User: The target is the Fe2OG dioxygenase domain-containing protein from Gluconobacter.

Target sequence, possibly a single domain: MLVSSYDATDSGFFDAHRDNTVPSSAHRQFAVSLNLNEGYEGGELVFPEFGQQTFKAPAGGAVVFSCTLLHAVQPVTAGRRYACLPFVY

Starting minibinder: SDFPRFDLELMFEDLLKKLKKSNGGGDVDPSDVKEFVKDFKKVISEVKKELKRSGELIETFRFSDSMVELMRRFFKFLINN

Modelled complex:
Amino acid sequence: MLVSSYDATDSGFFDAHRDNTVPSSAHRQFAVSLNLNEGYEGGELVFPEFGQQTFKAPAGGAVVFSCTLLHAVQPVTAGRRYACLPFVY
Amino acid sequence: SDFPRFDLELMFEDLLKKLKKSNGGGDVDPSDVKEFVKDFKKVISEVKKELKRSGELIETFRFSDSMVELMRRFFKFLINN
Repeated sequence: MLVSSYDATDSGFFDAHRDNTVPSSAHRQFAVSLNLNEGYEGGELVFPEFGQQTFKAPAGGAVVFSCTLLHAVQPVTAGRRYACLPFVY
Repeated sequence: SDFPRFDLELMFEDLLKKLKKSNGGGDVDPSDVKEFVKDFKKVISEVKKELKRSGELIETFRFSDSMVELMRRFFKFLINN
């Protein structure tokens, strides 16, 4: 399970990566980062290839992006982030 | 054909299995899951269409208040089970 396996009990983050880089993932077209809560600090979604812009959806909000994009999740510095991270084909 | 078309369906199948195991899950009803999946697929389809139309690689959107409430209930259930 995306959020439970994410284990947001600490400063949860993901280092920069792409979602379609191996044969088993090559068919993914878009990823969805769906926020289930708000009121936490940090945890912004960033796309290093696009520079300085960050994305932090409110509860019930989502960021949908191409699986070809390099992206990372910044550390959570206060509170806990709960998110659902499905792929679309 | 080793790759699922929607990882979302696998996620929701797991939720439904856990609801059966927990004898209904209190605040979560299987019919709510079915309705949520239908609405979620509709929203994602519209976002996909817009991304293809615009040529954009990143888009943000919001789900309806009722979908947000269901999401919170589903998540609360999954954390506790």

Advisor: All structures and binding outcomes here are computational estimates, and none has been measured.

User: What does I58F do in the binder's second strand?

Advisor: I58 nestles among target F47, F50, F55, F65 and L69. With phenylalanine, predicted affinity falls, so the starting design remains the incumbent. No reliable pose emerges; the ring may be too bulky for this hydrophobic cluster.

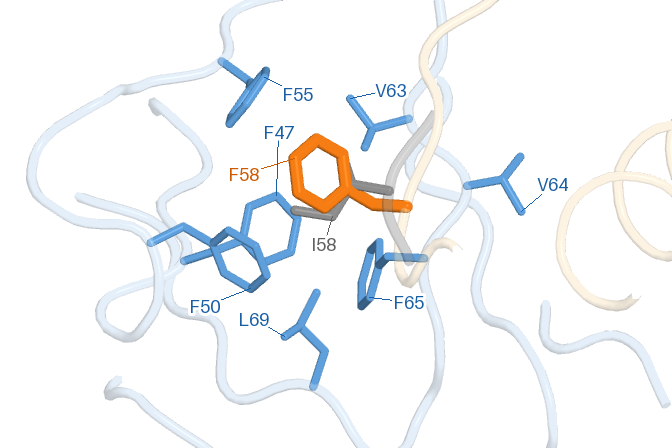
I58F near target F47, F50, F55, F65 and L69, with the old side chain gray, the new one orange and the target blue. Throughout, dashed lines are the polar contacts of just the one model drawn; the text follows the consensus of the predictions, so the two can differ.

User: And E59R, next door?

Advisor: E59 makes a backbone hydrogen bond with target V64. This candidate is expected to be a stronger binder and becomes the incumbent. Arginine keeps that bond, and binder K52 now meets target F30. The charge reversal may help, but no new contact at 59 explains the gain.

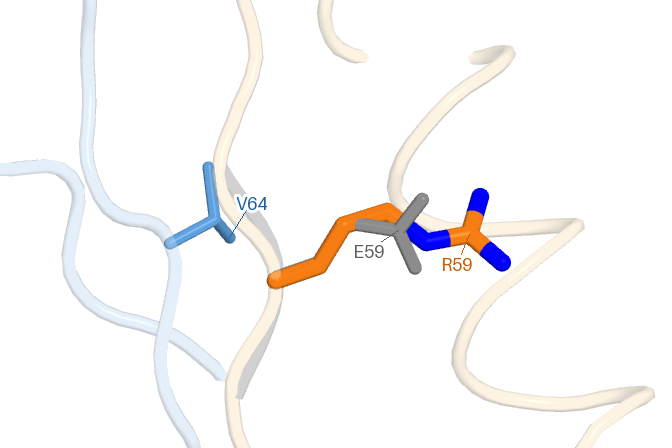
E59R beside target V64.

User: What about P4T in the N-terminal loop?

Advisor: P4 only grazes target S4 and L85. Predicted affinity holds level, and the incumbent stays. Threonine touches target V88 and hydrogen-bonds to the backbone of Y89, apparently without net benefit.

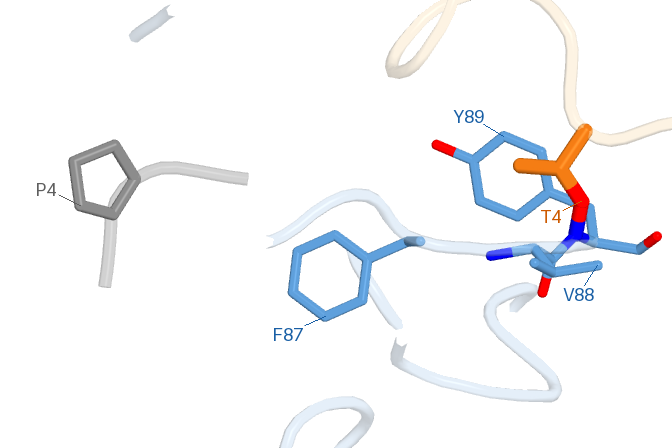
P4T near target F87, V88 and Y89, with the old binder overlaid on the new pose.

User: How does D14W/L51Y/K52R fare?

Advisor: D14, in the first helix, skims target M1 and L2. In the second, L51 contacts target F30 and V64, while K52 touches F30 and hydrogen-bonds to Q29. The candidate ranks lower and is dropped. Tryptophan reaches L2, but tyrosine loses V64 and arginine holds no lasting contact, losses that plausibly outweigh the gain.

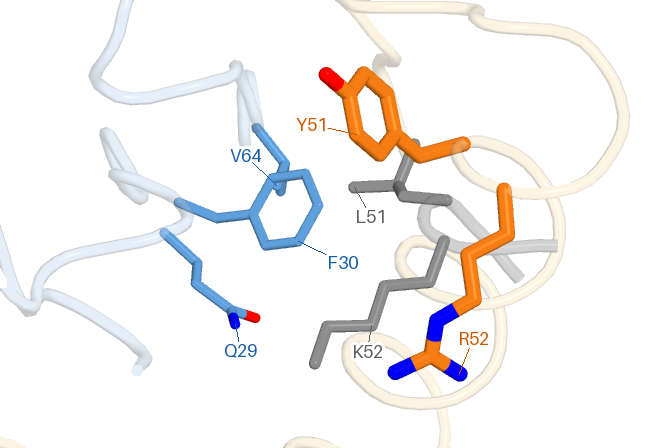
L51Y and K52R near target Q29, F30 and V64.

User: What happens with R5L/F63M/I79V?

Advisor: R5, in the first strand, touches target L85 and F87. Loop residue F63 contacts target L34 and bonds to G60 through the backbone, and I79, in the third helix, meets target Y82. The predicted effect is neutral, leaving the incumbent in place. L5 and V79 disengage, while methionine preserves both interactions and adds packing against G60, perhaps compensating.

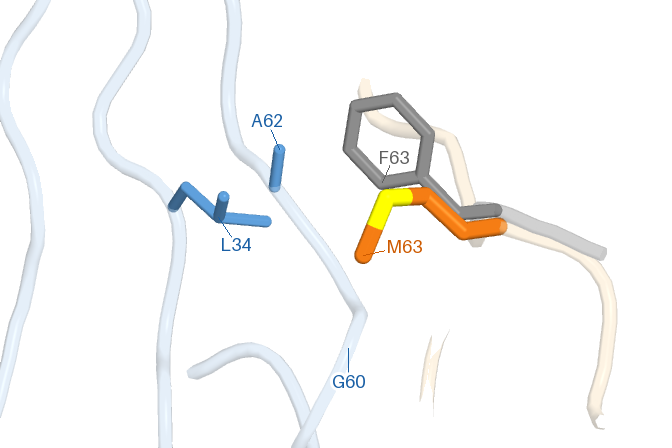
F63M among target L34, G60 and A62.

User: And R59H/M71A?

Advisor: R59 has its backbone bond to target V64, and M71, in the third helix, leans on target L34. Predicted affinity falls, so neither change is kept. Histidine retains the bond, but alanine loses touch with the target. Lost hydrophobic packing is a plausible cause, though removing arginine may also matter.

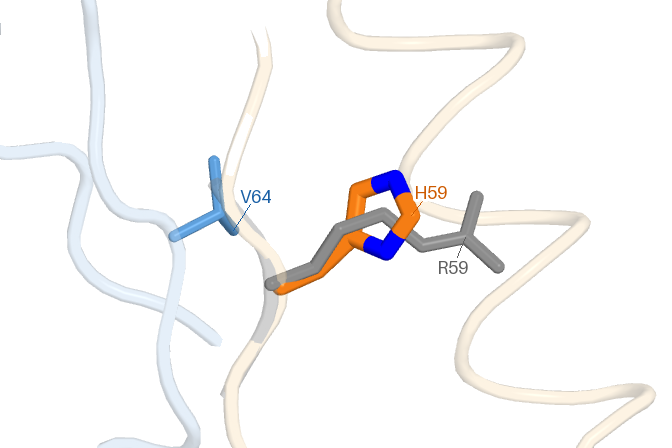
R59H beside target V64.

User: What comes of D7E/K48A/F61M?

Advisor: D7, in the first strand, brushes target Y89. K48, in the second helix, contacts target F30 and V88 and hydrogen-bonds to the Y89 backbone. F61, in the second strand, pairs with the backbone of target A62. This candidate ranks higher and takes over as incumbent. The longer glutamate forms a salt bridge with target R28 and touches F87. Alanine keeps only F30, while methionine retains the pairing and settles against A62 and V64. Better reach and fit may explain the gain, but no single change can be credited.

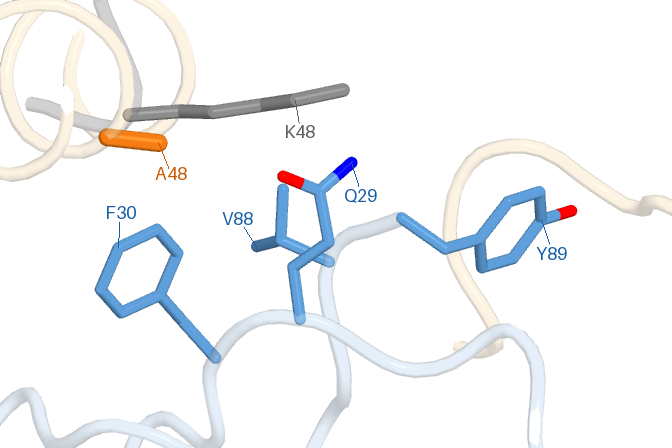
K48A near target Q29, F30, V88 and Y89.

User: How about V68K/F75H in the third helix?

Advisor: V68 rests against target G60, and F75 against target N37 and Y82. The predicted effect is positive, and both changes carry forward. Lysine still meets G60, histidine adds L36, and binder F36 and M71 pick up target L34 and L36, respectively. The smaller, more polar ring may let the helix sit more snugly, though lysine could contribute too.

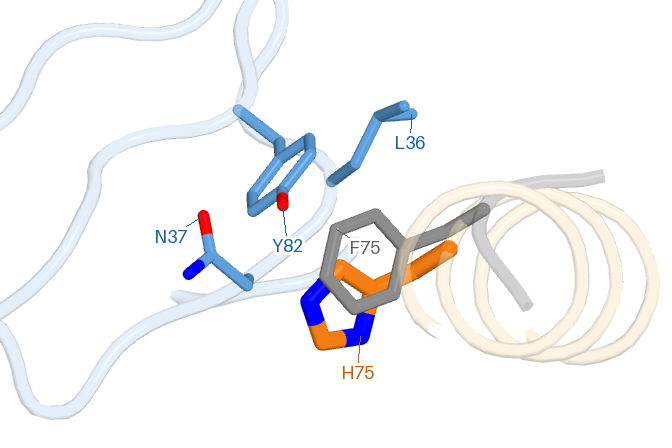
F75H among target L36, N37 and Y82.

User: What does F36V/M71L/L78K do?

Advisor: Binder F36, in the second helix, touches target L34. In the third, M71 covers target L34, L36 and G60, and L78 meets target V3 and Y82. This candidate is expected to be a much weaker binder and is set aside. V36 and K78 lose contact, and L71 keeps only L36. Shorter or charged side chains probably leave this largely nonpolar surface poorly covered.

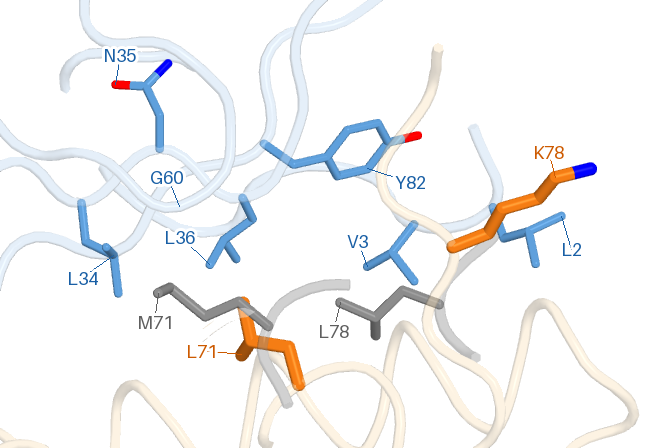
M71L and L78K near target V3, L34, L36, G60 and Y82.

User: And L10V/I44E?

Advisor: L10, in the first helix, has slight contact with target L2; I44, in the second, sits against target V32. Predicted affinity falls sharply, so the incumbent stands. Valine loses contact, glutamate shifts to V88, and binder F36 and F40 lose target L34 and V32, respectively. A charge amid hydrophobic residues is the likelier cause, although it is not tested alone.

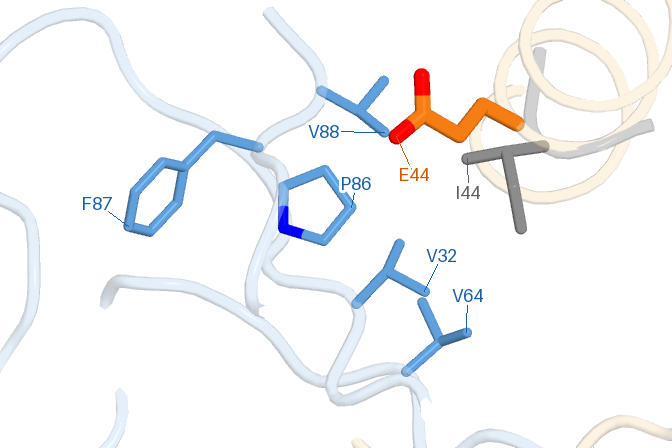
I44E near target V32, V64, P86 and V88.

User: What about M11Y/T60Y?

Advisor: M11, in the first helix, contacts target L2, L85 and P86, while T60, in the second strand, touches target A57. The candidate ranks about level and is not adopted. Y11 trades P86 for C84; Y60 adds F55, K56 and V63, plus a hydrogen bond to the K56 backbone. Binder F63 loses its bond to target G60, possibly offsetting those additions.

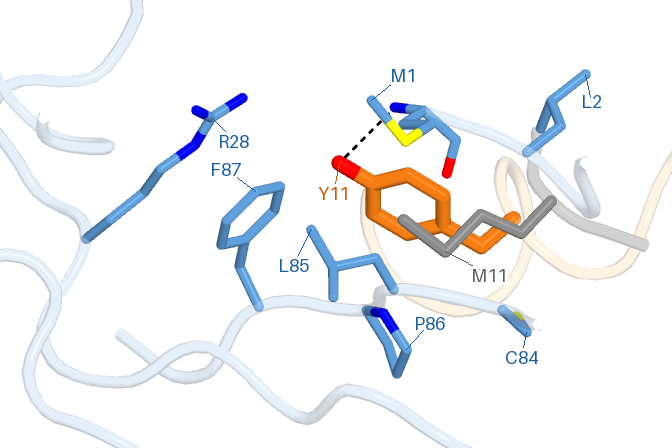
M11Y near target L2, C84, L85 and P86.

User: How does E7Y/L51Y turn out?

Advisor: E7 has the salt bridge to target R28, a backbone bond to F87, and packing against F87 and Y89. L51 contacts target F30 and V64. The predicted effect is strongly negative, and the incumbent remains. Y51 adds F65 and a hydrogen bond to the S66 backbone, but Y7 disengages entirely. Losing the glutamate's interactions probably matters, though tyrosine at 51 also appeared in an earlier lower-ranked candidate.

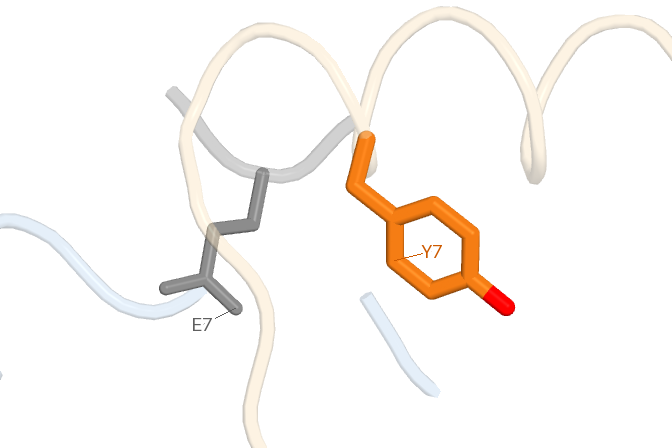
E7Y, with the old binder overlaid on the new pose and no target residue near enough to show.

User: What of L57K, in the loop before the second strand?

Advisor: L57 touches target F50 and L69 and makes a backbone bond with S66. Predicted affinity is essentially unchanged, so leucine stays. Lysine keeps all of this and also lies against S66; its hydrocarbon stem can presumably stand in for leucine.

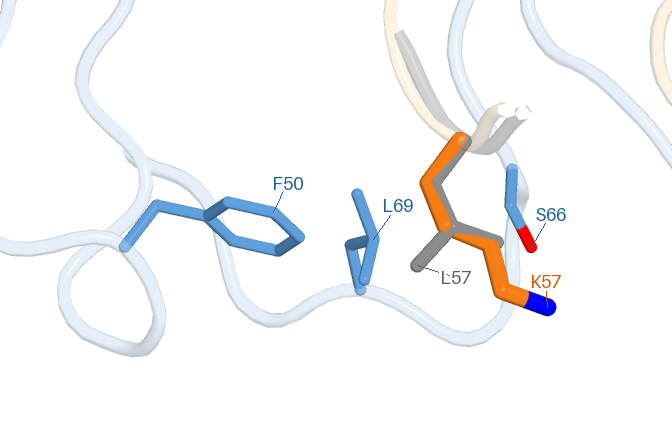
L57K beside target F50, S66 and L69.

User: And P4F/I79L?

Advisor: In the incumbent, P4 contacts target V88 and I79 contacts target Y82. Predicted affinity rises, making this the new incumbent. Both replacements keep the same partners, and binder V47 gains target V64. The fit may be closer, but the contacts do not show which change helps.

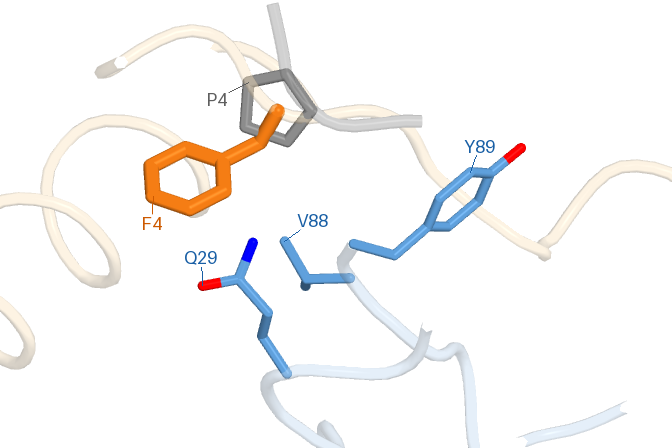
P4F near target Q29, V88 and Y89.

User: What happens with L57S/R59A?

Advisor: L57 lies against target F50 and L69, and the two positions make backbone bonds to target S66 and V64. The candidate is expected to be a weaker binder and is passed over. Both bonds survive, but serine loses F50, and binder I58 loses target F65. Position 57 may need a longer side chain, though arginine's removal could also be responsible.

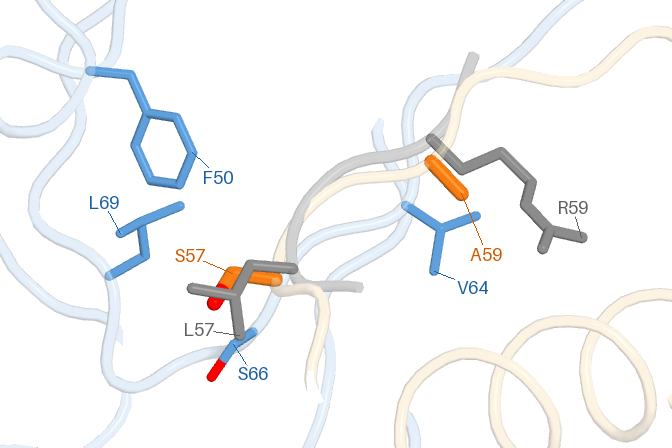
L57S and R59A near target F50, V64, S66 and L69.

User: How about M67F in the third helix?

Advisor: M67 has no consistent contact with the target. The candidate ranks lower, so methionine stays. Phenylalanine makes none either, while binder F36, F63 and H75 lose target L34, A62 and N37, respectively. The ring may disturb the binder's own packing.

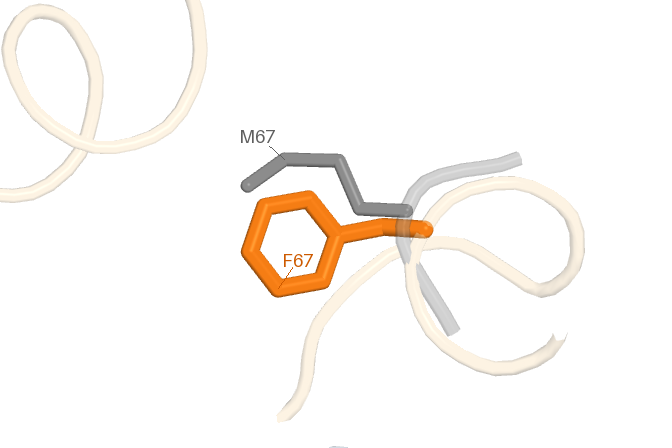
M67F, with no target residue within drawing range.

User: And R5K?

Advisor: R5 rests against target Y89 and bonds with its backbone. The predicted effect is negligible, and the incumbent holds. Lysine reproduces both interactions, which evidently do not require arginine.

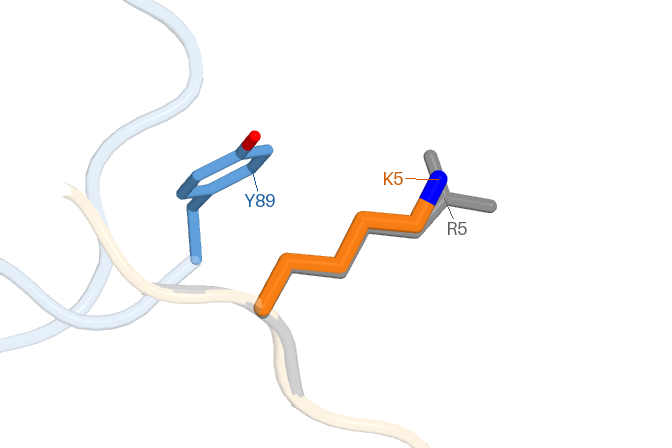
R5K beside target Y89.

User: What does F40Y/I58D do?

Advisor: F40, in the second helix, contacts target V32, L34 and P86, and I58 sits among target F47, F55, F65 and L69. Predicted affinity falls steeply, and the candidate is discarded. The complex cannot be placed with confidence. Burying a hydroxyl and especially a charge in these hydrophobic sites is probably costly, but their effects cannot be separated.

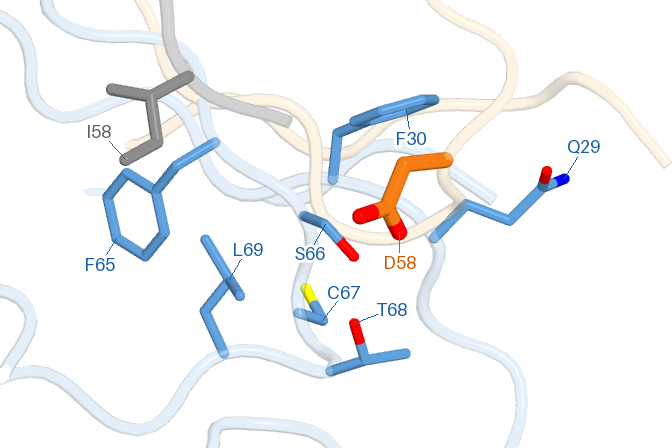
I58D near target F30, F65, S66 and L69, with the variant overlaid on the earlier design's pose.

User: Which design comes out best overall?

Advisor: The one combining E59R, D7E/K48A/F61M, V68K/F75H and P4F/I79L. It ranks far higher than the start, and its interface is predicted with confidence.

Its sequence is: SDFFRFELELMFEDLLKKLKKSNGGGDVDPSDVKEFVKDFKKVISEVAKELKRSGELIRTMRFSDSMKELMRRFHKFLLNN

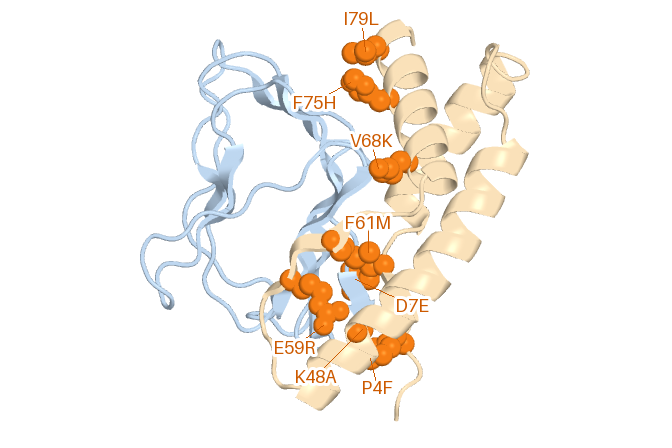
The final complex, with the target pale blue, the binder pale orange and side chains that differ from the start as orange spheres.

User: What does this target want from a binder?

Advisor: The predictions favor backbone pairing on either side of a hydrophobic surface. Binder positions 5 and 7 pair with target Y89 and F87, while 57, 59, 61 and 63 pair with target S66, V64, A62 and G60.

They favor isoleucine at 58 for the target's aromatic cluster, and nonpolar F36, F40, I44, L51, M61, M71 and L78 on the binder to cover target V3, F30, V32, L34, L36 and V64. Glutamate at 7 suits target R28, arginine is preferred at 59, and leucine or lysine serves at 57. Binder F4, A48, K68, H75 and L79 belong to the best design, though their support comes only from combined changes.

The predictions argue against phenylalanine at 58 or 67 and, less directly, against charges at 44, 58 or 78, tyrosine at 7 or 51, and smaller side chains at 36, 57 or 71. Added contacts alone, as at 60, need not raise predicted affinity.